The binder covers a surface of the mRNA interferase MazF where helices, strands and loops present hydrophobic side chains among charged ones.

Target sequence: MRRGQVWRIPTVGRERTVLVVGADEVTALYGQALCVVVHEPGAFPESLVTVPLTEPVQGVVGVPDVAGFRQARFDHGKLLGRVDTDTMERVEIALRAILEL

Starting minibinder, 71 residues: SERIRRVVRELILWGRLAIMNGGRILENIRRRTGDERLYEEARRNIIRELEEDAEQAVRVVQILIREEAAS

Modelled complex:
Amino acid sequence: MRRGQVWRIPTVGRERTVLVVGADEVTALYGQALCVVVHEPGAFPESLVTVPLTEPVQGVVGVPDVAGFRQARFDHGKLLGRVDTDTMERVEIALRAILEL
Amino acid sequence: SERIRRVVRELILWGRLAIMNGGRILENIRRRTGDERLYEEARRNIIRELEEDAEQAVRVVQILIREEAAS
Repeated sequence: MRRGQVWRIPTVGRERTVLVVGADEVTALYGQALCVVVHEPGAFPESLVTVPLTEPVQGVVGVPDVAGFRQARFDHGKLLGRVDTDTMERVEIALRAILEL
Repeated sequence: SERIRRVVRELILWGRLAIMNGGRILENIRRRTGDERLYEEARRNIIRELEEDAEQAVRVVQILIREEAAS
């Protein structure tokens, strides 16, 4: 799994759609990828910390909903595609906002 | 550099998640068992893991700084 990819992965009790935001170096070293969870369209009002997606799936990212997922989750998951550069930049801006940096 | 700043930001987020998860584990032990020995053992293990993670995070940043300086 690599930064910018959207995956559907098995988690306890259900599948989740996640966007990988972790740097590839950290992901490789930790054996886990830092991700934000992709929710259905309209799950969150538009804000500084929410980012809509249209590719590779339709949804919305609420950036405070961040979690780590181990390599094993992705081994049994499905890669859906990558978000574009503008979307990743908006996510990066939102990540800065939740850290107040 | 922007790459190094993104990595540092990510490492801070990992630290926050680990602290929050550790707190949840300890609260659950206290609520469900009331066993202070088990609580203290878990607390020591969690702190040790956080310290190891912090040391590894420093090494990651040092490697990236060296690589950027060499290019």

Every structure and binding outcome here is computed, not measured.

On binder helix 1, L11, L13, W14 and L17 cover a patch that includes target V26, Y30, L34, V66 and L99, while R3 and R9 pair with target E25 and E92. From helix 2, Q56 and V60 meet target L29. Each mutant is built on the current lead, the best design so far, and residues belong to the binder unless marked as the target's.

## V7K

With the starting design as the baseline, V7K lowers predicted affinity. V7, on helix 1, only grazes target A23 and V26. The lysine mutant cannot be placed reliably, so its contacts offer no explanation.

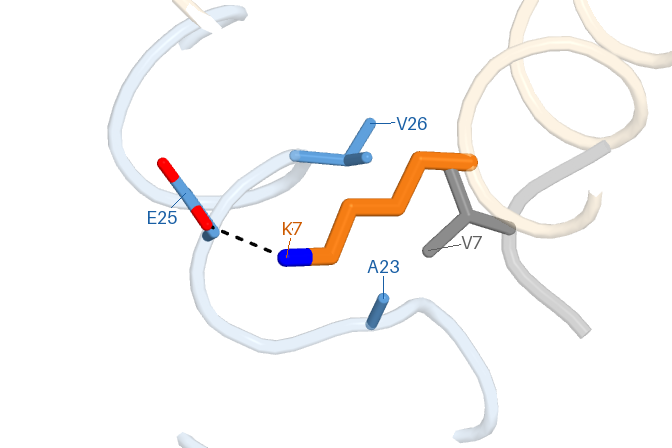
V7K beside target A23, E25 and V26, with the old side chain gray, the new one orange and target residues blue. The close-ups each come from a single predicted structure, whose polar contacts are dashed; the text follows the consensus of the predictions, so the two can differ.

## R9K/V60I

The prediction for R9K/V60I is a probable loss in affinity. R9 pairs with target E92 and lies against target R96 and L99, while V60 touches target L29. Both mutations are conservative, yet no dependable pose emerges, and neither can be blamed individually.

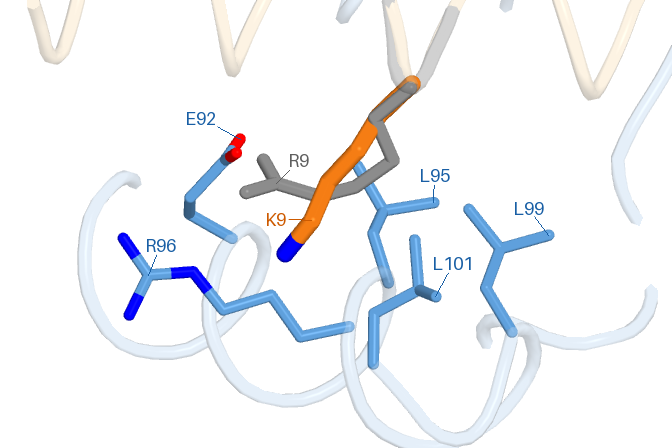
R9K, overlaid on the earlier design's pose, with target E92, L95, R96, L99 and L101.

## W14M

With W14M engineered in, the target is expected to find the binder a far tighter partner, and this becomes the current lead. Methionine keeps tryptophan's contacts with target Y30, Q32, A33 and L34, giving up target G68. D53 gains a hydrogen bond to target Q32 and a salt bridge to target R70, and V7 reaches target E25, while R6 and R9 leave target E92. The slimmer side chain may let helix 2 settle closer.

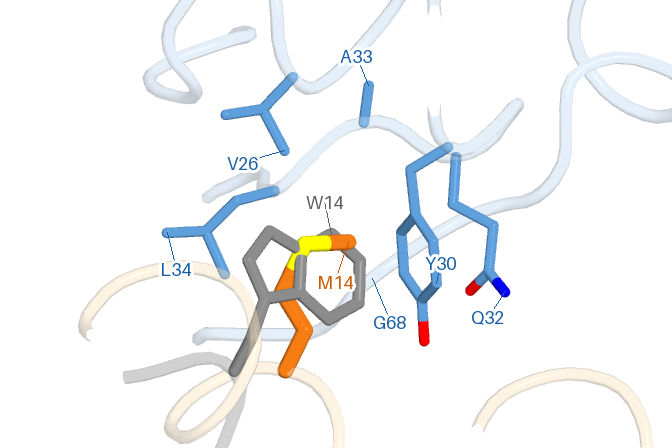
W14M among target V26, Y30, Q32, A33, L34 and G68.

## Q56E

Versus the current lead, Q56E is predicted to be the weaker binder. Both side chains rest on target Y30, but glutamate cannot donate glutamine's hydrogen bond to the backbone of target L29, a plausible cost.

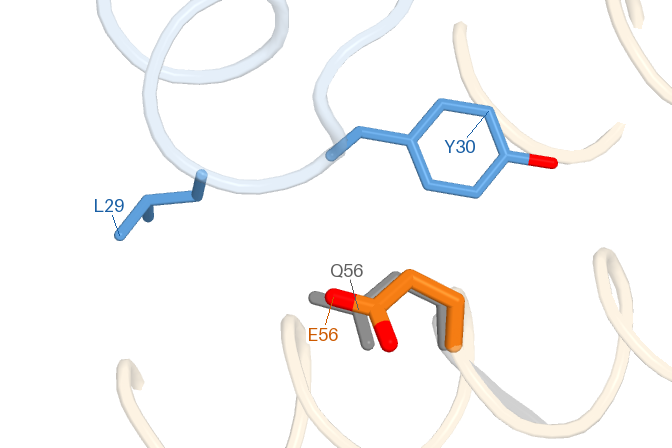
Q56E beside target L29 and Y30.

## L13Y

The mutation is L13Y, and the modelled hold on the target is looser. Tyrosine keeps leucine's contacts with target L34 and L99 and adds target V66. A large ring with a polar hydroxyl may suit this greasy patch poorly despite its reach.

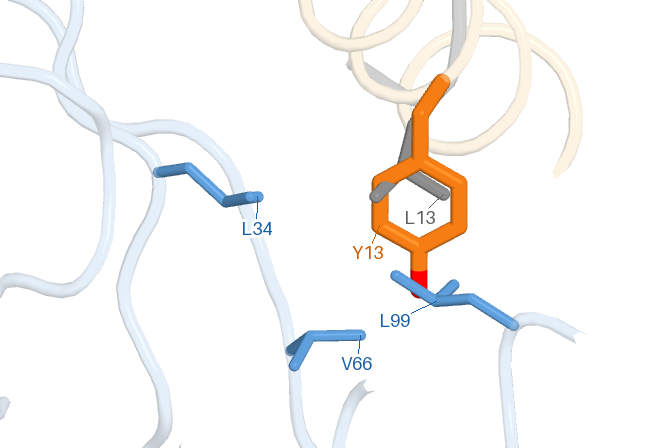
L13Y with target L34, V66 and L99.

## E10R/A57L/L64Y

Relative to the current lead, E10R/A57L/L64Y sharply lowers predicted affinity. E10 hydrogen-bonds to the backbone of target A23, while A57 grazes target Y30 and L64 touches target L29. The mutant reverses a charge and enlarges two helix 2 residues, but without a reliable pose the cause stays open.

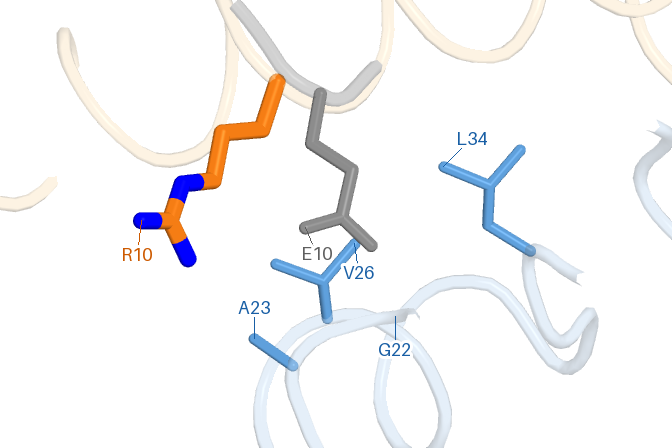
E10R near target G22, A23, V26 and L34.

## A57M

The computed read on A57M is probably no real difference, so it is not kept. Methionine lies against target Y30, which alanine hardly reaches, but L11 loses target V26. The two effects may cancel.

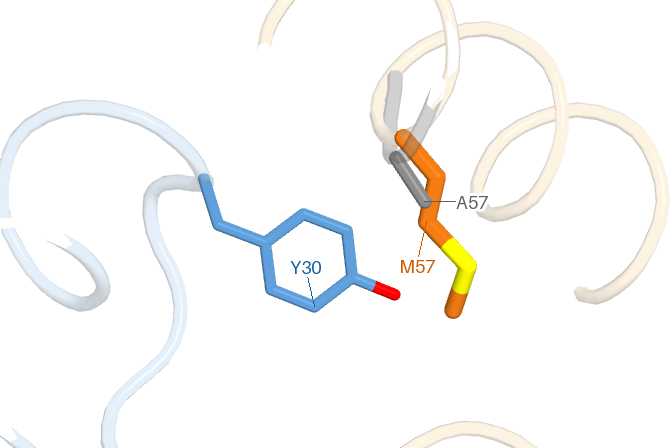
A57M beside target Y30.

## V60K

Introducing V60K is expected to give the target a much looser partner. Valine sits against target L29 and Y30. The mutant has no trustworthy pose, though a charge on this hydrophobic surface is likely costly.

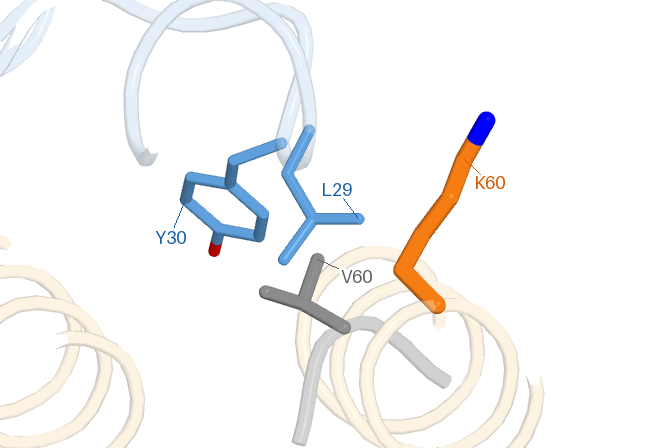
V60K with target L29 and Y30.

## E49Y/V60M

Against the current lead, E49Y/V60M is predicted to be much the weaker binder. It removes an acid at the edge of target R70 and lengthens the side chain facing target L29 and Y30. Either could matter, and the mutant's placement is too uncertain to tell.

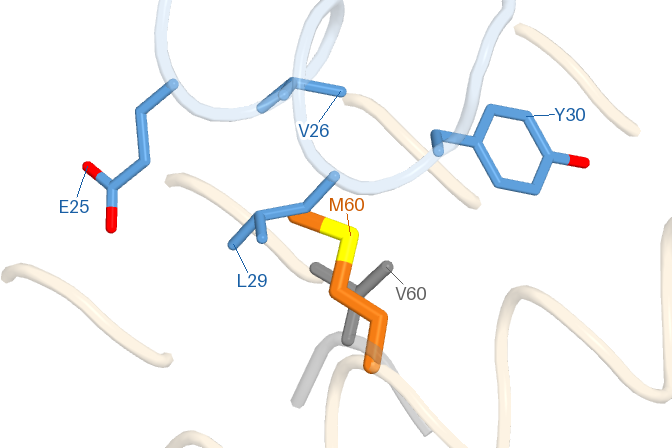
V60M near target E25, V26, L29 and Y30.

## E10Y/D53R/A57V

With E10Y/D53R/A57V, the modelled hold is far looser. The mutations replace the acids that bond to target A23, Q32 and R70, and add bulk near target Y30. Repulsion between R53 and target R70 is plausible, but there is no dependable pose to support it.

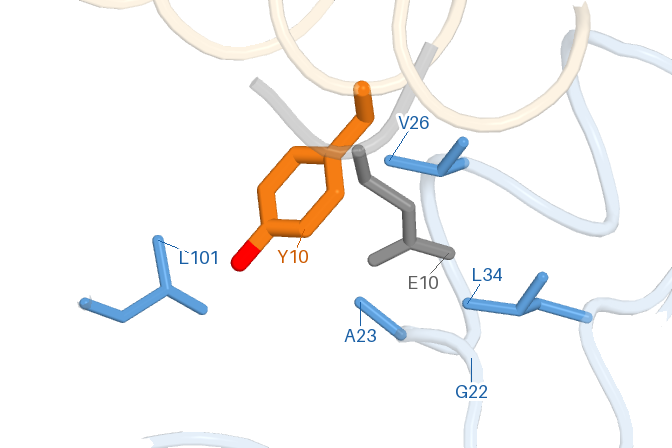
E10Y among target G22, A23, V26, L34 and L101.

## Q56N/V60L

Taking the current lead as the baseline, Q56N/V60L greatly lowers computed affinity. The shorter N56 loses the hydrogen bond to the backbone of target L29, and L60 loses target Y30. L11, M14 and L64 also shed contacts, suggesting that small shape changes here disturb both helices.

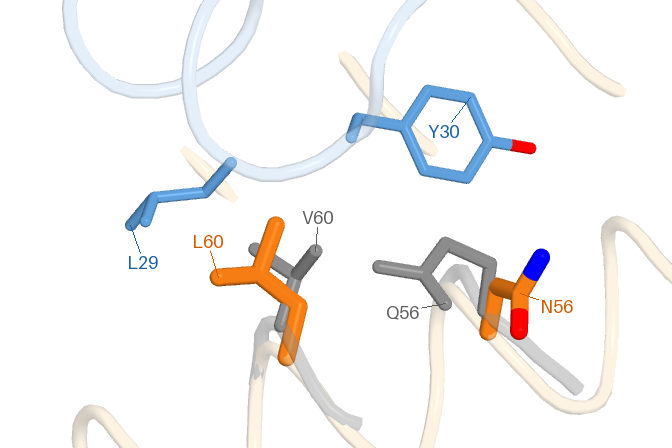
Q56N/V60L beside target L29 and Y30.

## Q56W

The forecast for Q56W is a large loss in affinity. Tryptophan keeps the packing against target Y30 and the hydrogen bond to the backbone of target L29, adding one to that of target Y30. D53 and A57 also engage that tyrosine, so the contacts do not explain the loss.

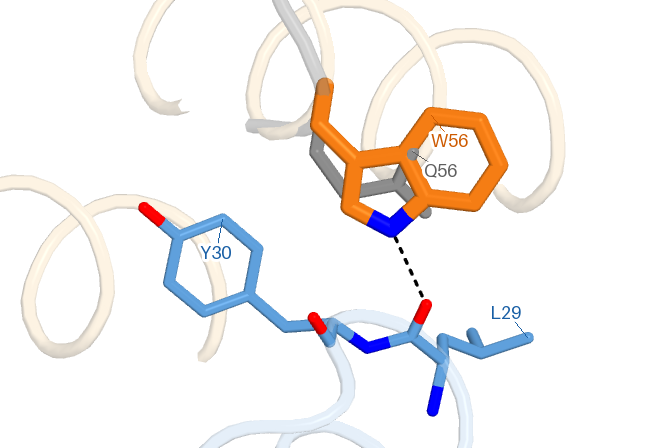
Q56W with target L29 and Y30.

## R3K/L11M/L13M

Given R3K/L11M/L13M, the target is predicted to find an essentially unchanged partner, and the current lead stays. K3 preserves the salt bridge to target E25, M11 keeps target Y30 but loses target V26, and M13 trades target L34 for target L101. E49 and E52 engage target R70. These chemically similar replacements seem to redistribute contacts without net benefit.

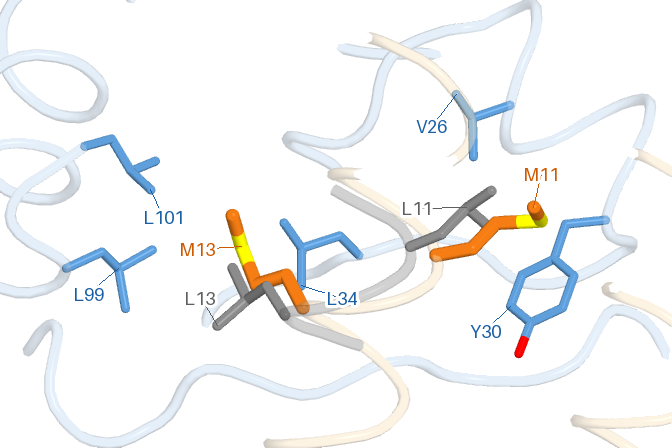
L11M/L13M among target V26, Y30, L34, L99 and L101.

## E10K/L13I

Versus the current lead, E10K/L13I is predicted to be the stronger binder, and it takes over. K10 lies against target A23 and V26 without glutamate's backbone hydrogen bond, and I13 keeps target L99 but leaves target L34. As helix 1 sheds contacts, E49 gains a backbone hydrogen bond with target R70, and E52 a salt bridge to it. Those gains may outweigh the losses, though neither mutation is tested alone.

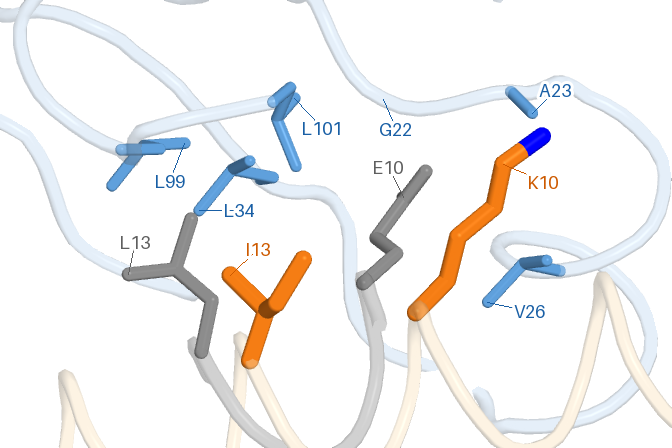
E10K/L13I with target G22, A23, V26, L34, L99 and L101.

## E49G/D53Q

The change is E49G/D53Q, and the computed grip is far looser. Glycine removes a side chain beside target R70, and glutamine neutralizes the aspartate that bonds to target R70 and Q32. No reliable pose results, but lost charge pairing is a reasonable inference.

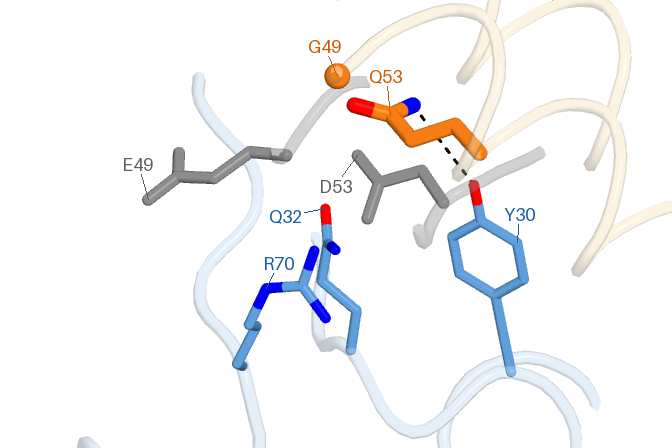
E49G/D53Q near target Y30, Q32 and R70.

## V7K in a new background

Added to the current lead, V7K sharply lowers predicted affinity. Valine now rests against target V26. Lysine may disrupt that packing in this background, although the mutant cannot be placed with confidence.

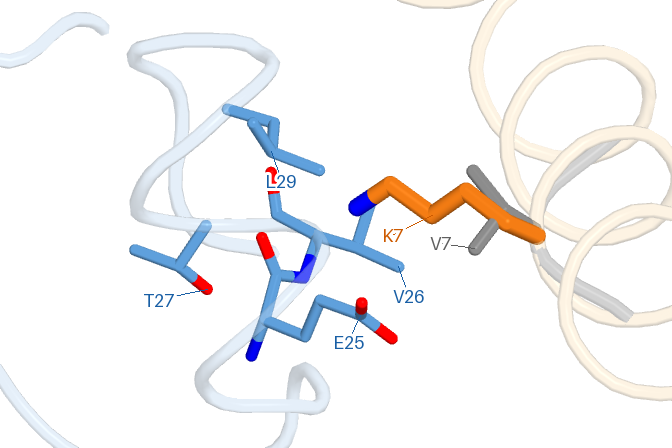
V7K, overlaid on the earlier design's pose, with target E25, V26, T27 and L29.

## V7K/K10E/M14L

The modelled verdict on V7K/K10E/M14L is a probable gain in affinity, and all three mutations are kept. K7 retains target V26, adds target A23 and forms a salt bridge with target E25, which R3 releases. E10 recovers its hydrogen bond to the backbone of target A23, and L14 holds target Y30 and L34 while leaving target Q32. R6 and R9 reach target L101 and E100, respectively, as E49 leaves target R70. Since V7K alone fares poorly, its fit apparently depends on one or both accompanying mutations.

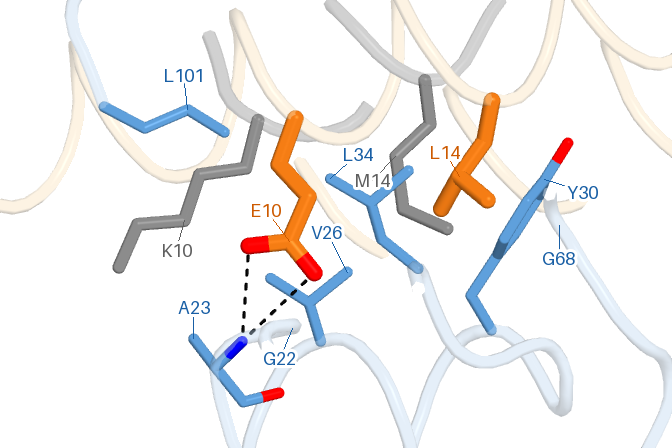
K10E/M14L among target G22, A23, V26, Y30, L34, G68 and L101.

## What the predictions favor

The best design is the V7K/K10E/M14L mutant, which differs from the start by V7K/L13I/W14L. It has a confidently modelled interface and is predicted to bind far better than the starting design.

Final sequence: SERIRRKVRELIILGRLAIMNGGRILENIRRRTGDERLYEEARRNIIRELEEDAEQAVRVVQILIREEAAS

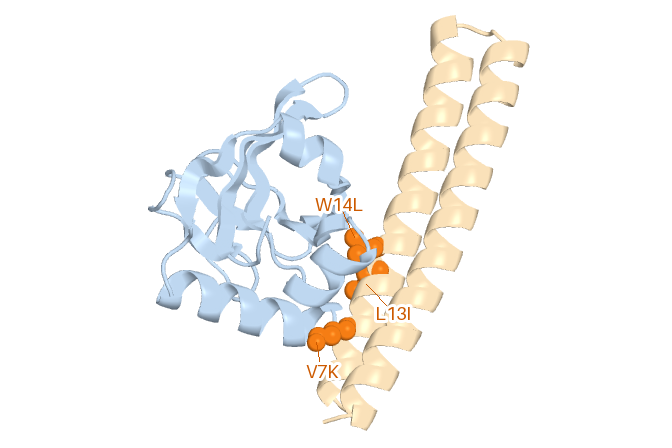
The final complex, with the target pale blue, the binder pale orange and side chains that differ from the start as orange spheres.

On helix 1, the predictions favor medium-sized aliphatic side chains: L11 against target V26 and Y30, I13 against target L99 and L101, L14 against target Y30 and L34, and L17 against target V66 and A67. Aromatics fare worse at 13 and 14, and replacing W14 with methionine gives the clearest isolated gain. Around this core, R9 pairs with target E100 and E10 bonds to the backbone of target A23, although lysine at 10 also appears in an improved design. K7 pairs with target E25, but is favored only in the mutant that also carries E10 and L14.

On helix 2, the predictions favor an acid at 53 for target Q32 and R70, glutamine at 56 for the backbone of target L29, and compact valine at 60 for target L29 and Y30. They argue against glutamate or tryptophan at 56 and lysine at 60. Other replacements at 53, 56 and 60 also fare worse, though only tested in combination. Extra bulk that merely adds contacts, as in L13Y, Q56W and A57M, brings no predicted gain.